Editing a minibinder against an archaeal exosome protein

The target, an exosome protein from Archaea: MKYAHNIEMRVFSKEGEDDEEKIIGKVHELFPFDFEKEKVEFKSKISYGFEDNKIKVITVFVKKERHTKKVLKNLMSRLSEDQKEMLLRQMDSRLDNGLHFYMRLDKEKLLNGEYRITDSGNCFWLKICIAAYPHKRETAEKIVRAMLKHQS

The starting binder, 89 residues long: NSNDVKADVSTKESRKELRKRLRNKLEEVLYVDLGVTDEKKDKELVKEVVDKFLDKIYKEVVEKGKTIRQVFKEFKEEIEKAVEEFRKR

Predicted structure:
Amino acid sequence: MKYAHNIEMRVFSKEGEDDEEKIIGKVHELFPFDFEKEKVEFKSKISYGFEDNKIKVITVFVKKERHTKKVLKNLMSRLSEDQKEMLLRQMDSRLDNGLHFYMRLDKEKLLNGEYRITDSGNCFWLKICIAAYPHKRETAEKIVRAMLKHQS
Amino acid sequence: NSNDVKADVSTKESRKELRKRLRNKLEEVLYVDLGVTDEKKDKELVKEVVDKFLDKIYKEVVEKGKTIRQVFKEFKEEIEKAVEEFRKR
């Protein structure tokens, strides 16, 4: 079953504070395929924080079904059942009117191997465009429930 | 670094450009330092923070001659607290 039209991820790597190599390693864990072979772009650009400190903005966007399926299968296999139940309870706040489902993975916990949902800005941010046919909230909610409960 | 030099405030046009530049910087730091995104709740947060802080920041540059780096360093904690309080709602 197709759950998503596309998936976008963003994470920030603050120069002098974050371990960028470790962050990039987790990006490749979240997107478990060869970016070069799959022609998936690893985008990065430099932005500047409050004190003009360098912050690298890392973005990955996938829109092919073979990619979105791999990303979601991997993510759902790594989220605990209690995290999935929390996401289901939070459907109203996480699914927007454009039928995008948002998740934030705690950055420090993920870098230490734990997939923990957070509301913090210090996160790996995920935007999942739900493949609802018809394009209705009720249909998208059913797809999100199937996505979170299906592990194979 | 242009954020380390005093801004041109001598004309109406230079002050208009300064305000635009300050707004852009405020939105940039909300994005990269505080993790503000394009979610609906975050768009409301951006509007509230801009409404509360942009004029204050502008006045510090124009009236007191502070550099952009100075003013953003000075307002960092207030802005962080405002974002934190918004997210608790």
């Amino acid at each position: 079953m197709k759950y998503a039209h596309n998936i976008e991820m963003r994470v920030f790597s603050k120069e002098g504070e974050d371990d960028e190599e470790k962050i990039i390693g987790k990006v490749h864990e979240l997107f478990p395929f060869d970016f070069e072979k799959e022609k998936v772009e690893f985008k990065s650009k430099i932005s500047y924080g409050f004190e003009d400190n360098k912050i690298k903005v890392i973005t990955v966007f996938v829109k092919k079904e073979r990619h979105t399926k791999k990303v979601l299968k991997n993510l759902m296999s790594r989220l605990s059942e209690d995290q999935k139940e929390m996401l289901l309870r939070q459907m109203d706040s996480r699914l927007d009117n454009g039928l995008h489902f948002y998740m934030r993975l705690d950055k420090e916990k993920l870098l230490n191997g734990e997939y923990r949902i957070t509301d913090s800005g210090n996160c790996f941010w995920l935007k999942i465009c739900i493949a609802a046919y018809p394009h209705k909230r009720e249909t998208a909610e059913k797809i999100v429930r199937a996505m979170l409960k299906h592990q194979s | 670094n242009s954020n380390d030099v005093k801004a041109d405030v001598s004309t109406k046009e230079s002050r208009k450009e300064l305000r635009k530049r300050l707004r852009n910087k405020l939105e940039e730091v909300l994005y990269v330092d505080l993790g503000v995104t394009d979610e609906k709740k975050d768009k409301e947060l951006v509007k509230e923070v801009v409404d509360k802080f942009l004029d204050k920041i502008y006045k510090e540059v124009v009236e007191k001659g502070k550099t952009i780096r100075q003013v953003f360093k000075e307002f960092k904690e207030e802005i962080e607290k405002a974002v934190e309080e918004f997210r608790k709602r």

The site is a stretch of the target's β-sheet and a loop carrying Phe50 and Glu51. The binder's first and third helices meet that loop, while the binder loop after helix 1 lies near the target's Tyr102, Arg104 and Trp125. Every structure and binding outcome here comes from computational prediction, not measurement. Each candidate is compared with the parent sequence, the best design up to that point.

Candidate 1 is Lys25→Trp. This helix 1 lysine hydrogen-bonds to the backbone of the target's Tyr48 and Gly49 and forms a salt bridge with its Asp52. The binder is now predicted to bind less readily. Tryptophan finds no lasting partner, and the binder's Asn3 also loses its hydrogen bond to Asp52. A neutral ring probably cannot replace a flexible, positive side chain among these oxygen atoms.

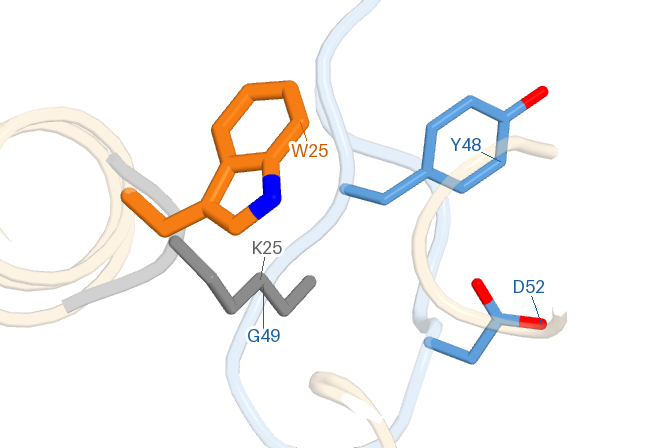
Lys25→Trp beside target Tyr48, Gly49 and Asp52, with the old side chain in gray, the new one in orange and target residues in blue. These views use one predicted model apiece and draw its polar contacts as dashes; a bond that most other predictions lack is treated as absent in the text.

Candidate 2 is Glu39→Leu + Lys73→Arg. In the binder's loop, Glu39 rests against target Tyr102, pairs with Arg104 and hydrogen-bonds to Trp125; Lys73, in helix 3, lies against target Glu51. In the model, this binder underperforms the parent sequence. Arginine keeps the Glu51 contact, but leucine retains only Tyr102. The missing polar bonds are the likelier cause, though the edits are not separated.

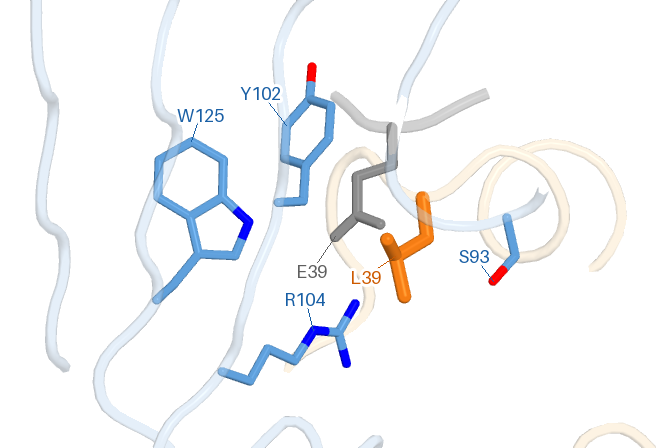
Glu39→Leu with target Ser93, Tyr102, Arg104 and Trp125.

Candidate 3 is Lys76→Glu. This helix 3 lysine leans on the target's Phe50 and forms a salt bridge with its Glu51. Predicted binding strength is lower than for the parent sequence. Glutamate still reaches Phe50 but sets a negative charge beside Glu51, which also slips away from the binder's Lys73. Attraction has probably become repulsion.

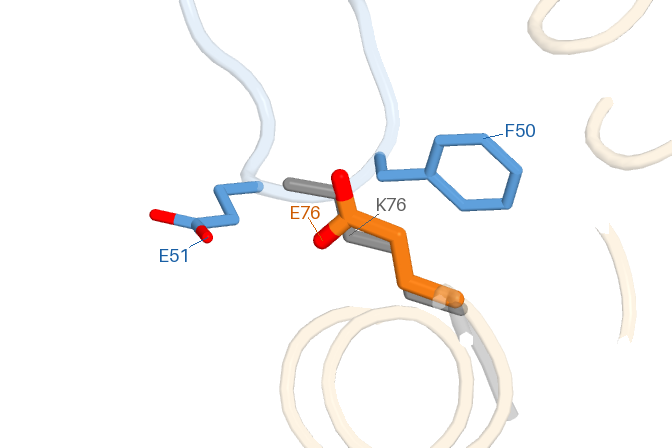
Lys76→Glu with target Phe50 and Glu51.

Candidate 4 is Val29→Phe, replacing a helix 1 residue nestled against target Gly49 and Phe50. The model says the edit weakens the interface. Phenylalanine touches the same residues, but the binder's Lys25, Val32 and Lys73 lose their contacts with target Gly49, Phe12 and Glu51, respectively. The ring may be too large to let its neighbors settle.

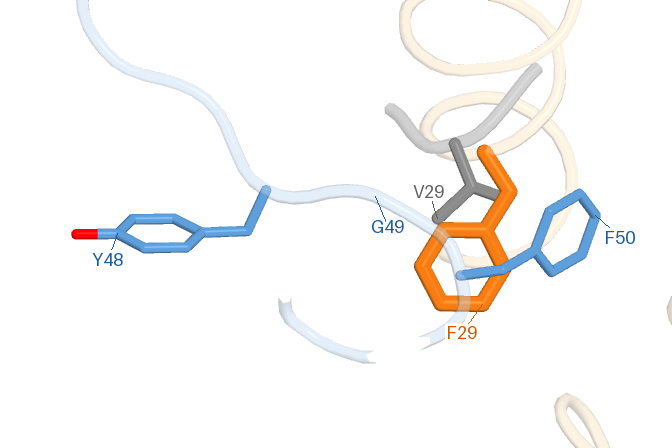
Val29→Phe with target Tyr48, Gly49 and Phe50.

Candidate 5 is Lys25→Ser + Val32→Tyr. Lys25 holds the target's backbone and Asp52, while Val32, further along helix 1, sits on target Phe12, Ser47 and Ile55. Modeling suggests that the binder loses affinity. Serine makes no stable contact; tyrosine keeps Ser47, reaches target Val57 and hydrogen-bonds to target Lys45. As in candidate 1, the binder's Asn3 lets go of Asp52, so removing the lysine is a plausible cause.

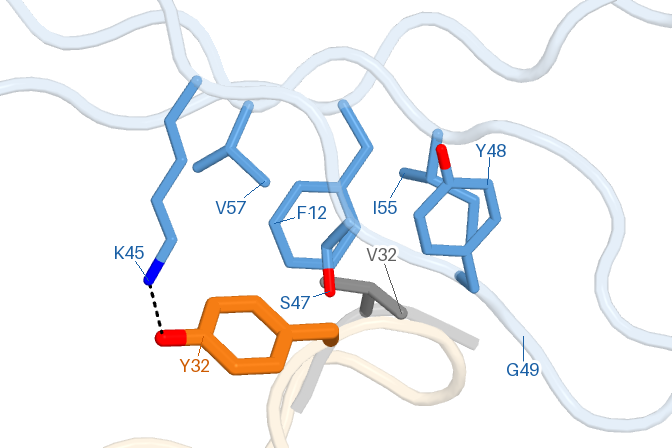
Val32→Tyr with target Phe12, Lys45, Ser47, Tyr48, Gly49, Ile55 and Val57.

Candidate 6 is Asp38→Glu, at a binder loop position with no consistent target contact. Following the edit, predicted binding is enhanced. Glutamate forms salt bridges with the target's Arg10 and Lys127 and lies against its Trp125. One extra methylene apparently brings the charge within reach, outweighing the nearness of target Glu8 and a lost contact between binder Val32 and target Phe12. This becomes the parent sequence.

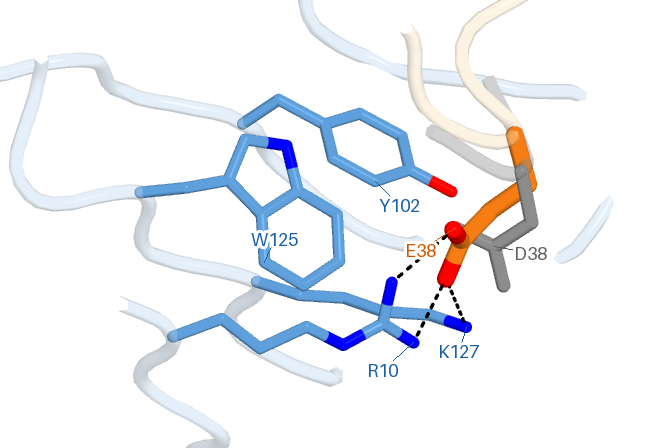
Asp38→Glu with target Arg10, Tyr102, Trp125 and Lys127.

Candidate 7 is Glu39→Asp + Phe72→Met. Glu39 engages target Tyr102, Arg104 and Trp125, and Phe72 in helix 3 presses on target Phe50. This binder is expected to bind less readily. Aspartate keeps Tyr102 and the Arg104 salt bridge but misses the Trp125 hydrogen bond, and methionine still meets Phe50. Either the shorter acid or the lost aromatic pairing could be responsible.

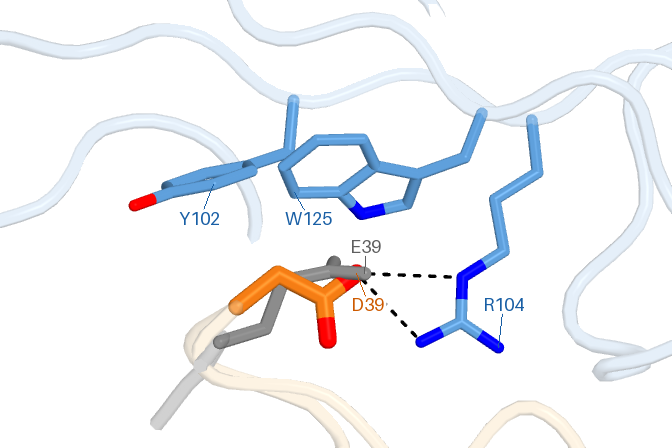
Glu39→Asp with target Tyr102, Arg104 and Trp125.

Candidate 8 is Glu28→Ile. In the parent sequence, this helix 1 glutamate hydrogen-bonds to target Ser47 and the backbone of Tyr48. As modeled, the variant underperforms. Isoleucine only grazes those residues, and the binder's Arg69 loses its hydrogen bond to the backbone of target Glu51, although binder Asp33 gains a contact with target Ile55. The lost bonds may contribute.

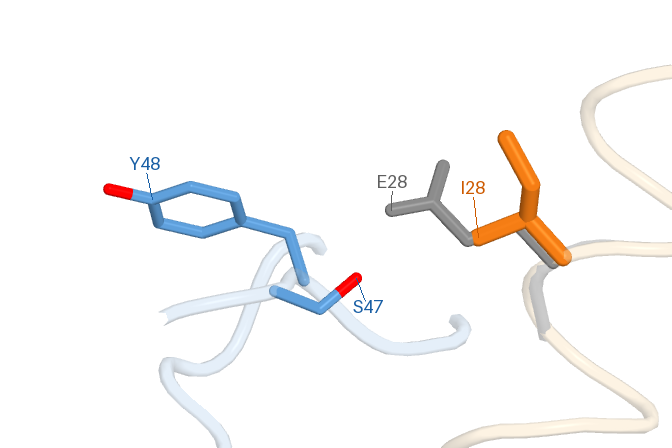
Glu28→Ile with target Ser47 and Tyr48.

Candidate 9 is Glu28→Leu, replacing the same partner of target Ser47 and Tyr48. Predicted binding strength is about level with the parent sequence, which stays in place. Leucine makes as little contact as isoleucine, so the glutamate's hydrogen bonds appear dispensable. Here the binder's Arg69 keeps its bond, and leucine generally suits a helix better than β-branched isoleucine; either might explain the difference.

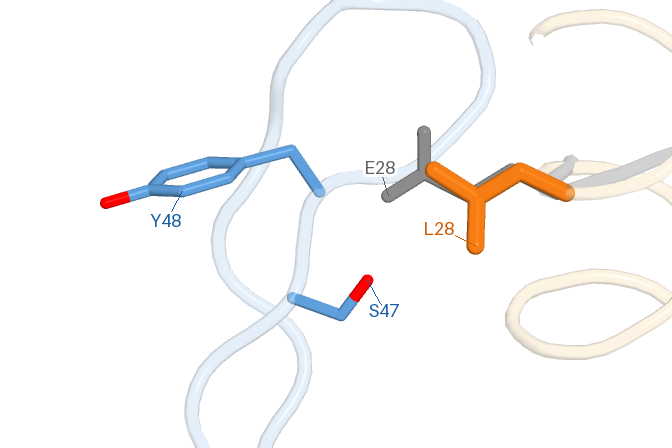
Glu28→Leu with target Ser47 and Tyr48.

Candidate 10 is Lys76→Leu, returning to the lysine that touches target Phe50 and pairs with Glu51. According to the model, the interface weakens. Leucine touches both residues without a salt bridge, and the binder's Asn3, Lys25 and Glu28 lose hydrogen bonds. Together with candidate 3, this suggests that the positive charge itself matters.

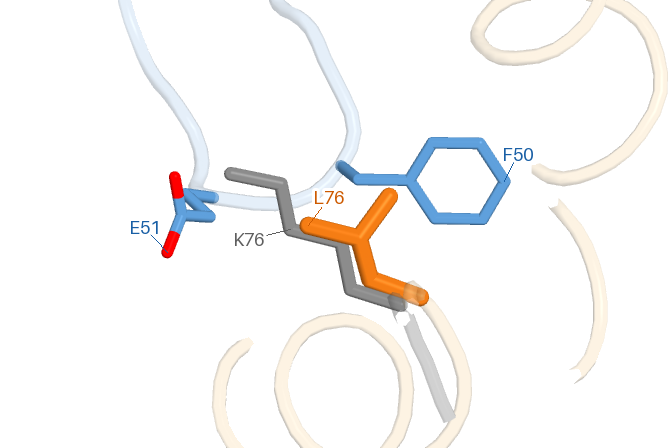
Lys76→Leu with target Phe50 and Glu51.

Candidate 11 is Glu38→Arg + Glu39→Gln. Both glutamates contact target Trp125; Glu38 pairs with Arg10 and Lys127, and Glu39 with Arg104. Modeling suggests a large loss of affinity. Arginine finds no firm contact, while glutamine keeps Tyr102 and Trp125 but loses the salt bridge. The loop now offers a positive charge to a largely positive patch, which probably explains the size of the drop.

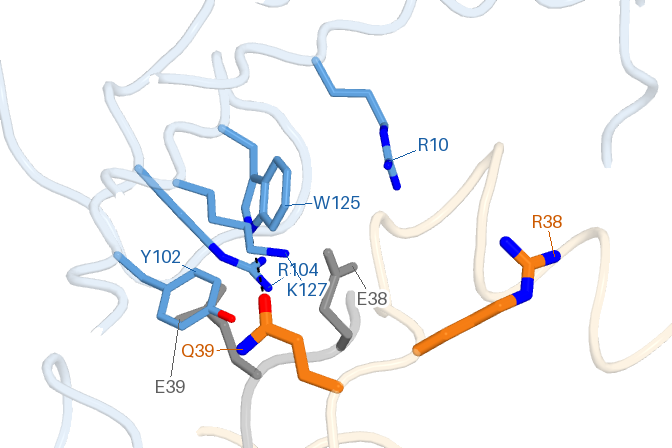
Glu38→Arg + Glu39→Gln with target Arg10, Tyr102, Arg104, Trp125 and Lys127.

Candidate 12 is Tyr31→Leu + Asp33→Asn, both in helix 1. Tyr31 rests on target Phe12, while Asp33 pairs with target Lys14, touches Phe50 and hydrogen-bonds to its backbone. With these edits, computed binding improves. Leucine keeps Phe12. Asparagine gives up Lys14 but keeps both Phe50 interactions and adds Gly49, and the binder's Lys25 regains a hydrogen bond to the Tyr48 backbone. A neutral amide may sit more comfortably beside this acidic target loop, but neither edit can be credited alone. Both join Glu38 in the parent sequence.

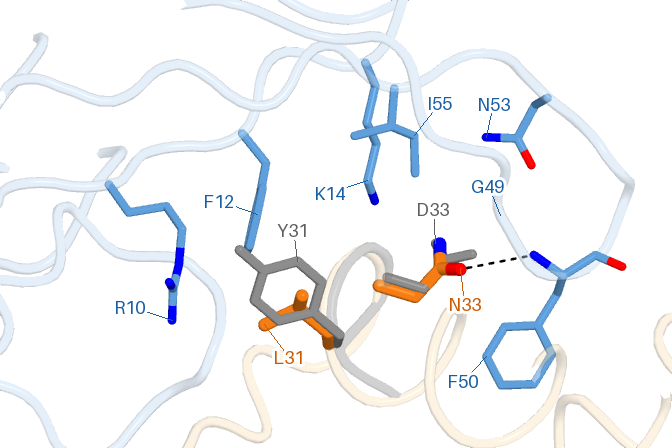
Tyr31→Leu + Asp33→Asn with target Arg10, Phe12, Lys14, Gly49, Phe50, Asn53 and Ile55.

Candidate 13 is Val32→Gln + Arg87→Leu. Val32 covers target Phe12, Ser47 and Ile55, and Arg87 in helix 3 sits near the like-charged target Arg104. The binder is predicted to bind far less readily. Leucine removes that repulsion but hardly reaches the target. Glutamine trades Phe12 and Ile55 for Val57, while binder Leu31 loses Phe12 and Asn33 loses its bond to the Phe50 backbone. A polar amide on this hydrophobic patch is a likely, though unisolated, cause.

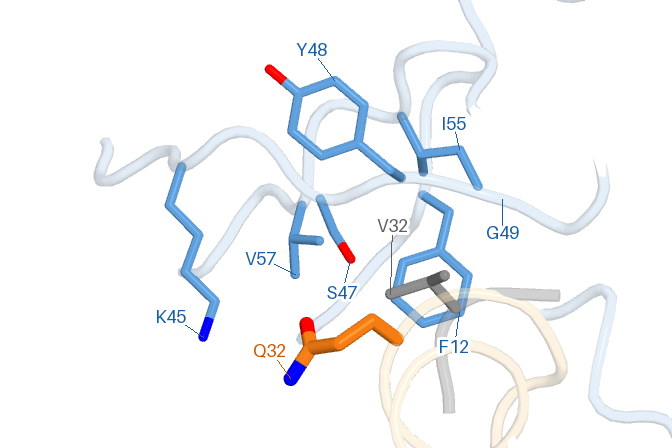
Val32→Gln with target Phe12, Lys45, Ser47, Tyr48, Gly49, Ile55 and Val57.

Candidate 14 is Leu31→Thr + Val32→Tyr. Both old residues touch target Phe12, and Val32 also meets Ser47 and Ile55. In the model, this binder performs about like the parent sequence and does not replace it. Threonine makes only glancing contact, but tyrosine spreads across target Phe12, Lys45, Ser47 and Val57 and hydrogen-bonds to Lys45. The ring may compensate for the smaller neighbor, which also points toward Lys25→Ser as the problem in candidate 5.

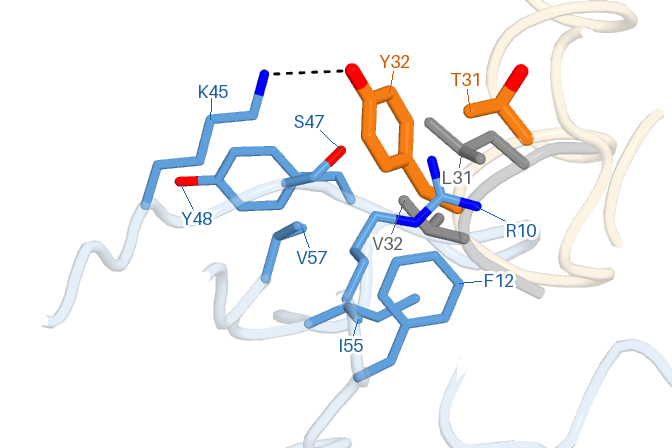
Leu31→Thr + Val32→Tyr with target Arg10, Phe12, Lys45, Ser47, Tyr48, Ile55 and Val57.

Candidate 15 is Val29→Asn + Phe72→Met. Both positions border target Phe50, and Val29 also touches Gly49. Binding strength is computed to be lower than for the parent sequence. The new residues keep those partners, but the binder's Asn3 leaves target Asp52 and Lys25 loses its bond to Gly49. A poorer hydrophobic fit around Phe50 is possible, although the contacts do not settle which edit matters.

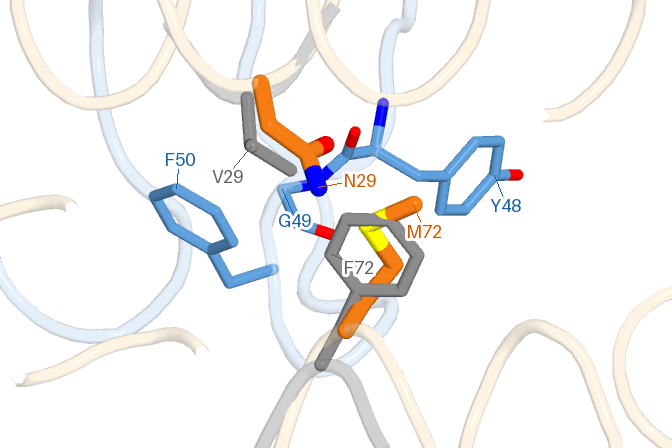
Val29→Asn + Phe72→Met with target Tyr48, Gly49 and Phe50.

Candidate 16 is Glu28→Trp + Ile79→Tyr. Glu28 hydrogen-bonds to the backbone of target Tyr48, and Ile79 in helix 3 touches target Phe50. The model says the pair greatly weakens the interface. Tryptophan lies on Ser47 and tyrosine on Phe50, while binder Lys25, Val29 and Val32 lose contacts with target Tyr48, Gly49 and Ser47, respectively. Since leucine is tolerated at position 28, added bulk at either position seems likelier than the missing hydrogen bond to be the cause.

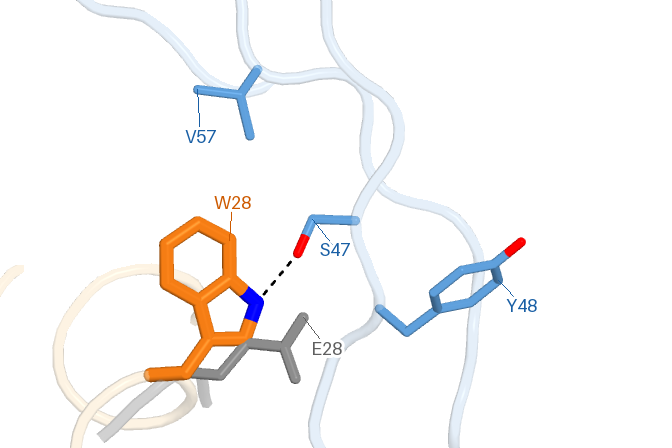
Glu28→Trp with target Ser47, Tyr48 and Val57.

The best design overall is candidate 12, carrying Tyr31→Leu + Asp33→Asn + Asp38→Glu. It is predicted to bind far better than the starting binder, with a confidently modeled interface.

Its sequence: NSNDVKADVSTKESRKELRKRLRNKLEEVLLVNLGVTEEKKDKELVKEVVDKFLDKIYKEVVEKGKTIRQVFKEFKEEIEKAVEEFRKR

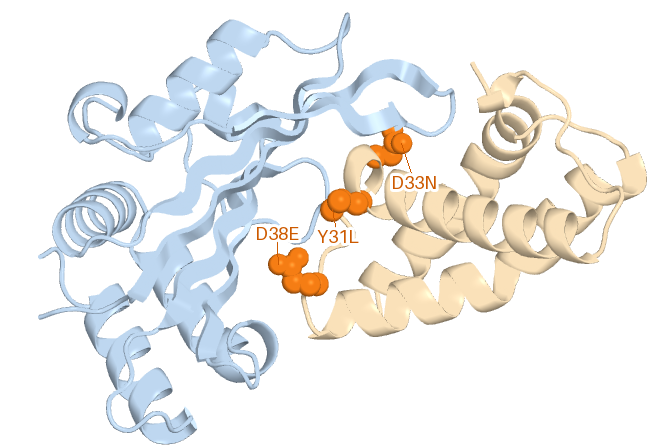
The whole final complex, with the target in pale blue, the binder in pale orange and side chains that differ from the start as orange spheres.

Against this target, the predictions favor a close hydrophobic fit around its Phe50, supplied by the binder's Val29, Leu34, Phe72 and Ile79. They favor positive charge facing the target's Glu51 and Asp52, notably from binder Lys25 and Lys76, with Arg69 alongside. In the binder's loop, they favor glutamates at 38 and 39, long enough to engage the target's Arg10, Lys127, Arg104 and Trp125. Binder position 32 suits valine, or perhaps tyrosine, over target Phe12, and Leu31 and Asn33 are favored as a pair.

The predictions argue against removing those lysines, shortening or neutralizing the loop's glutamates, or turning them positive. They also disfavor a bulky ring at binder position 29 and, on the less certain evidence of paired edits, rings at 28 and 79 or polar amides at 29 and 32.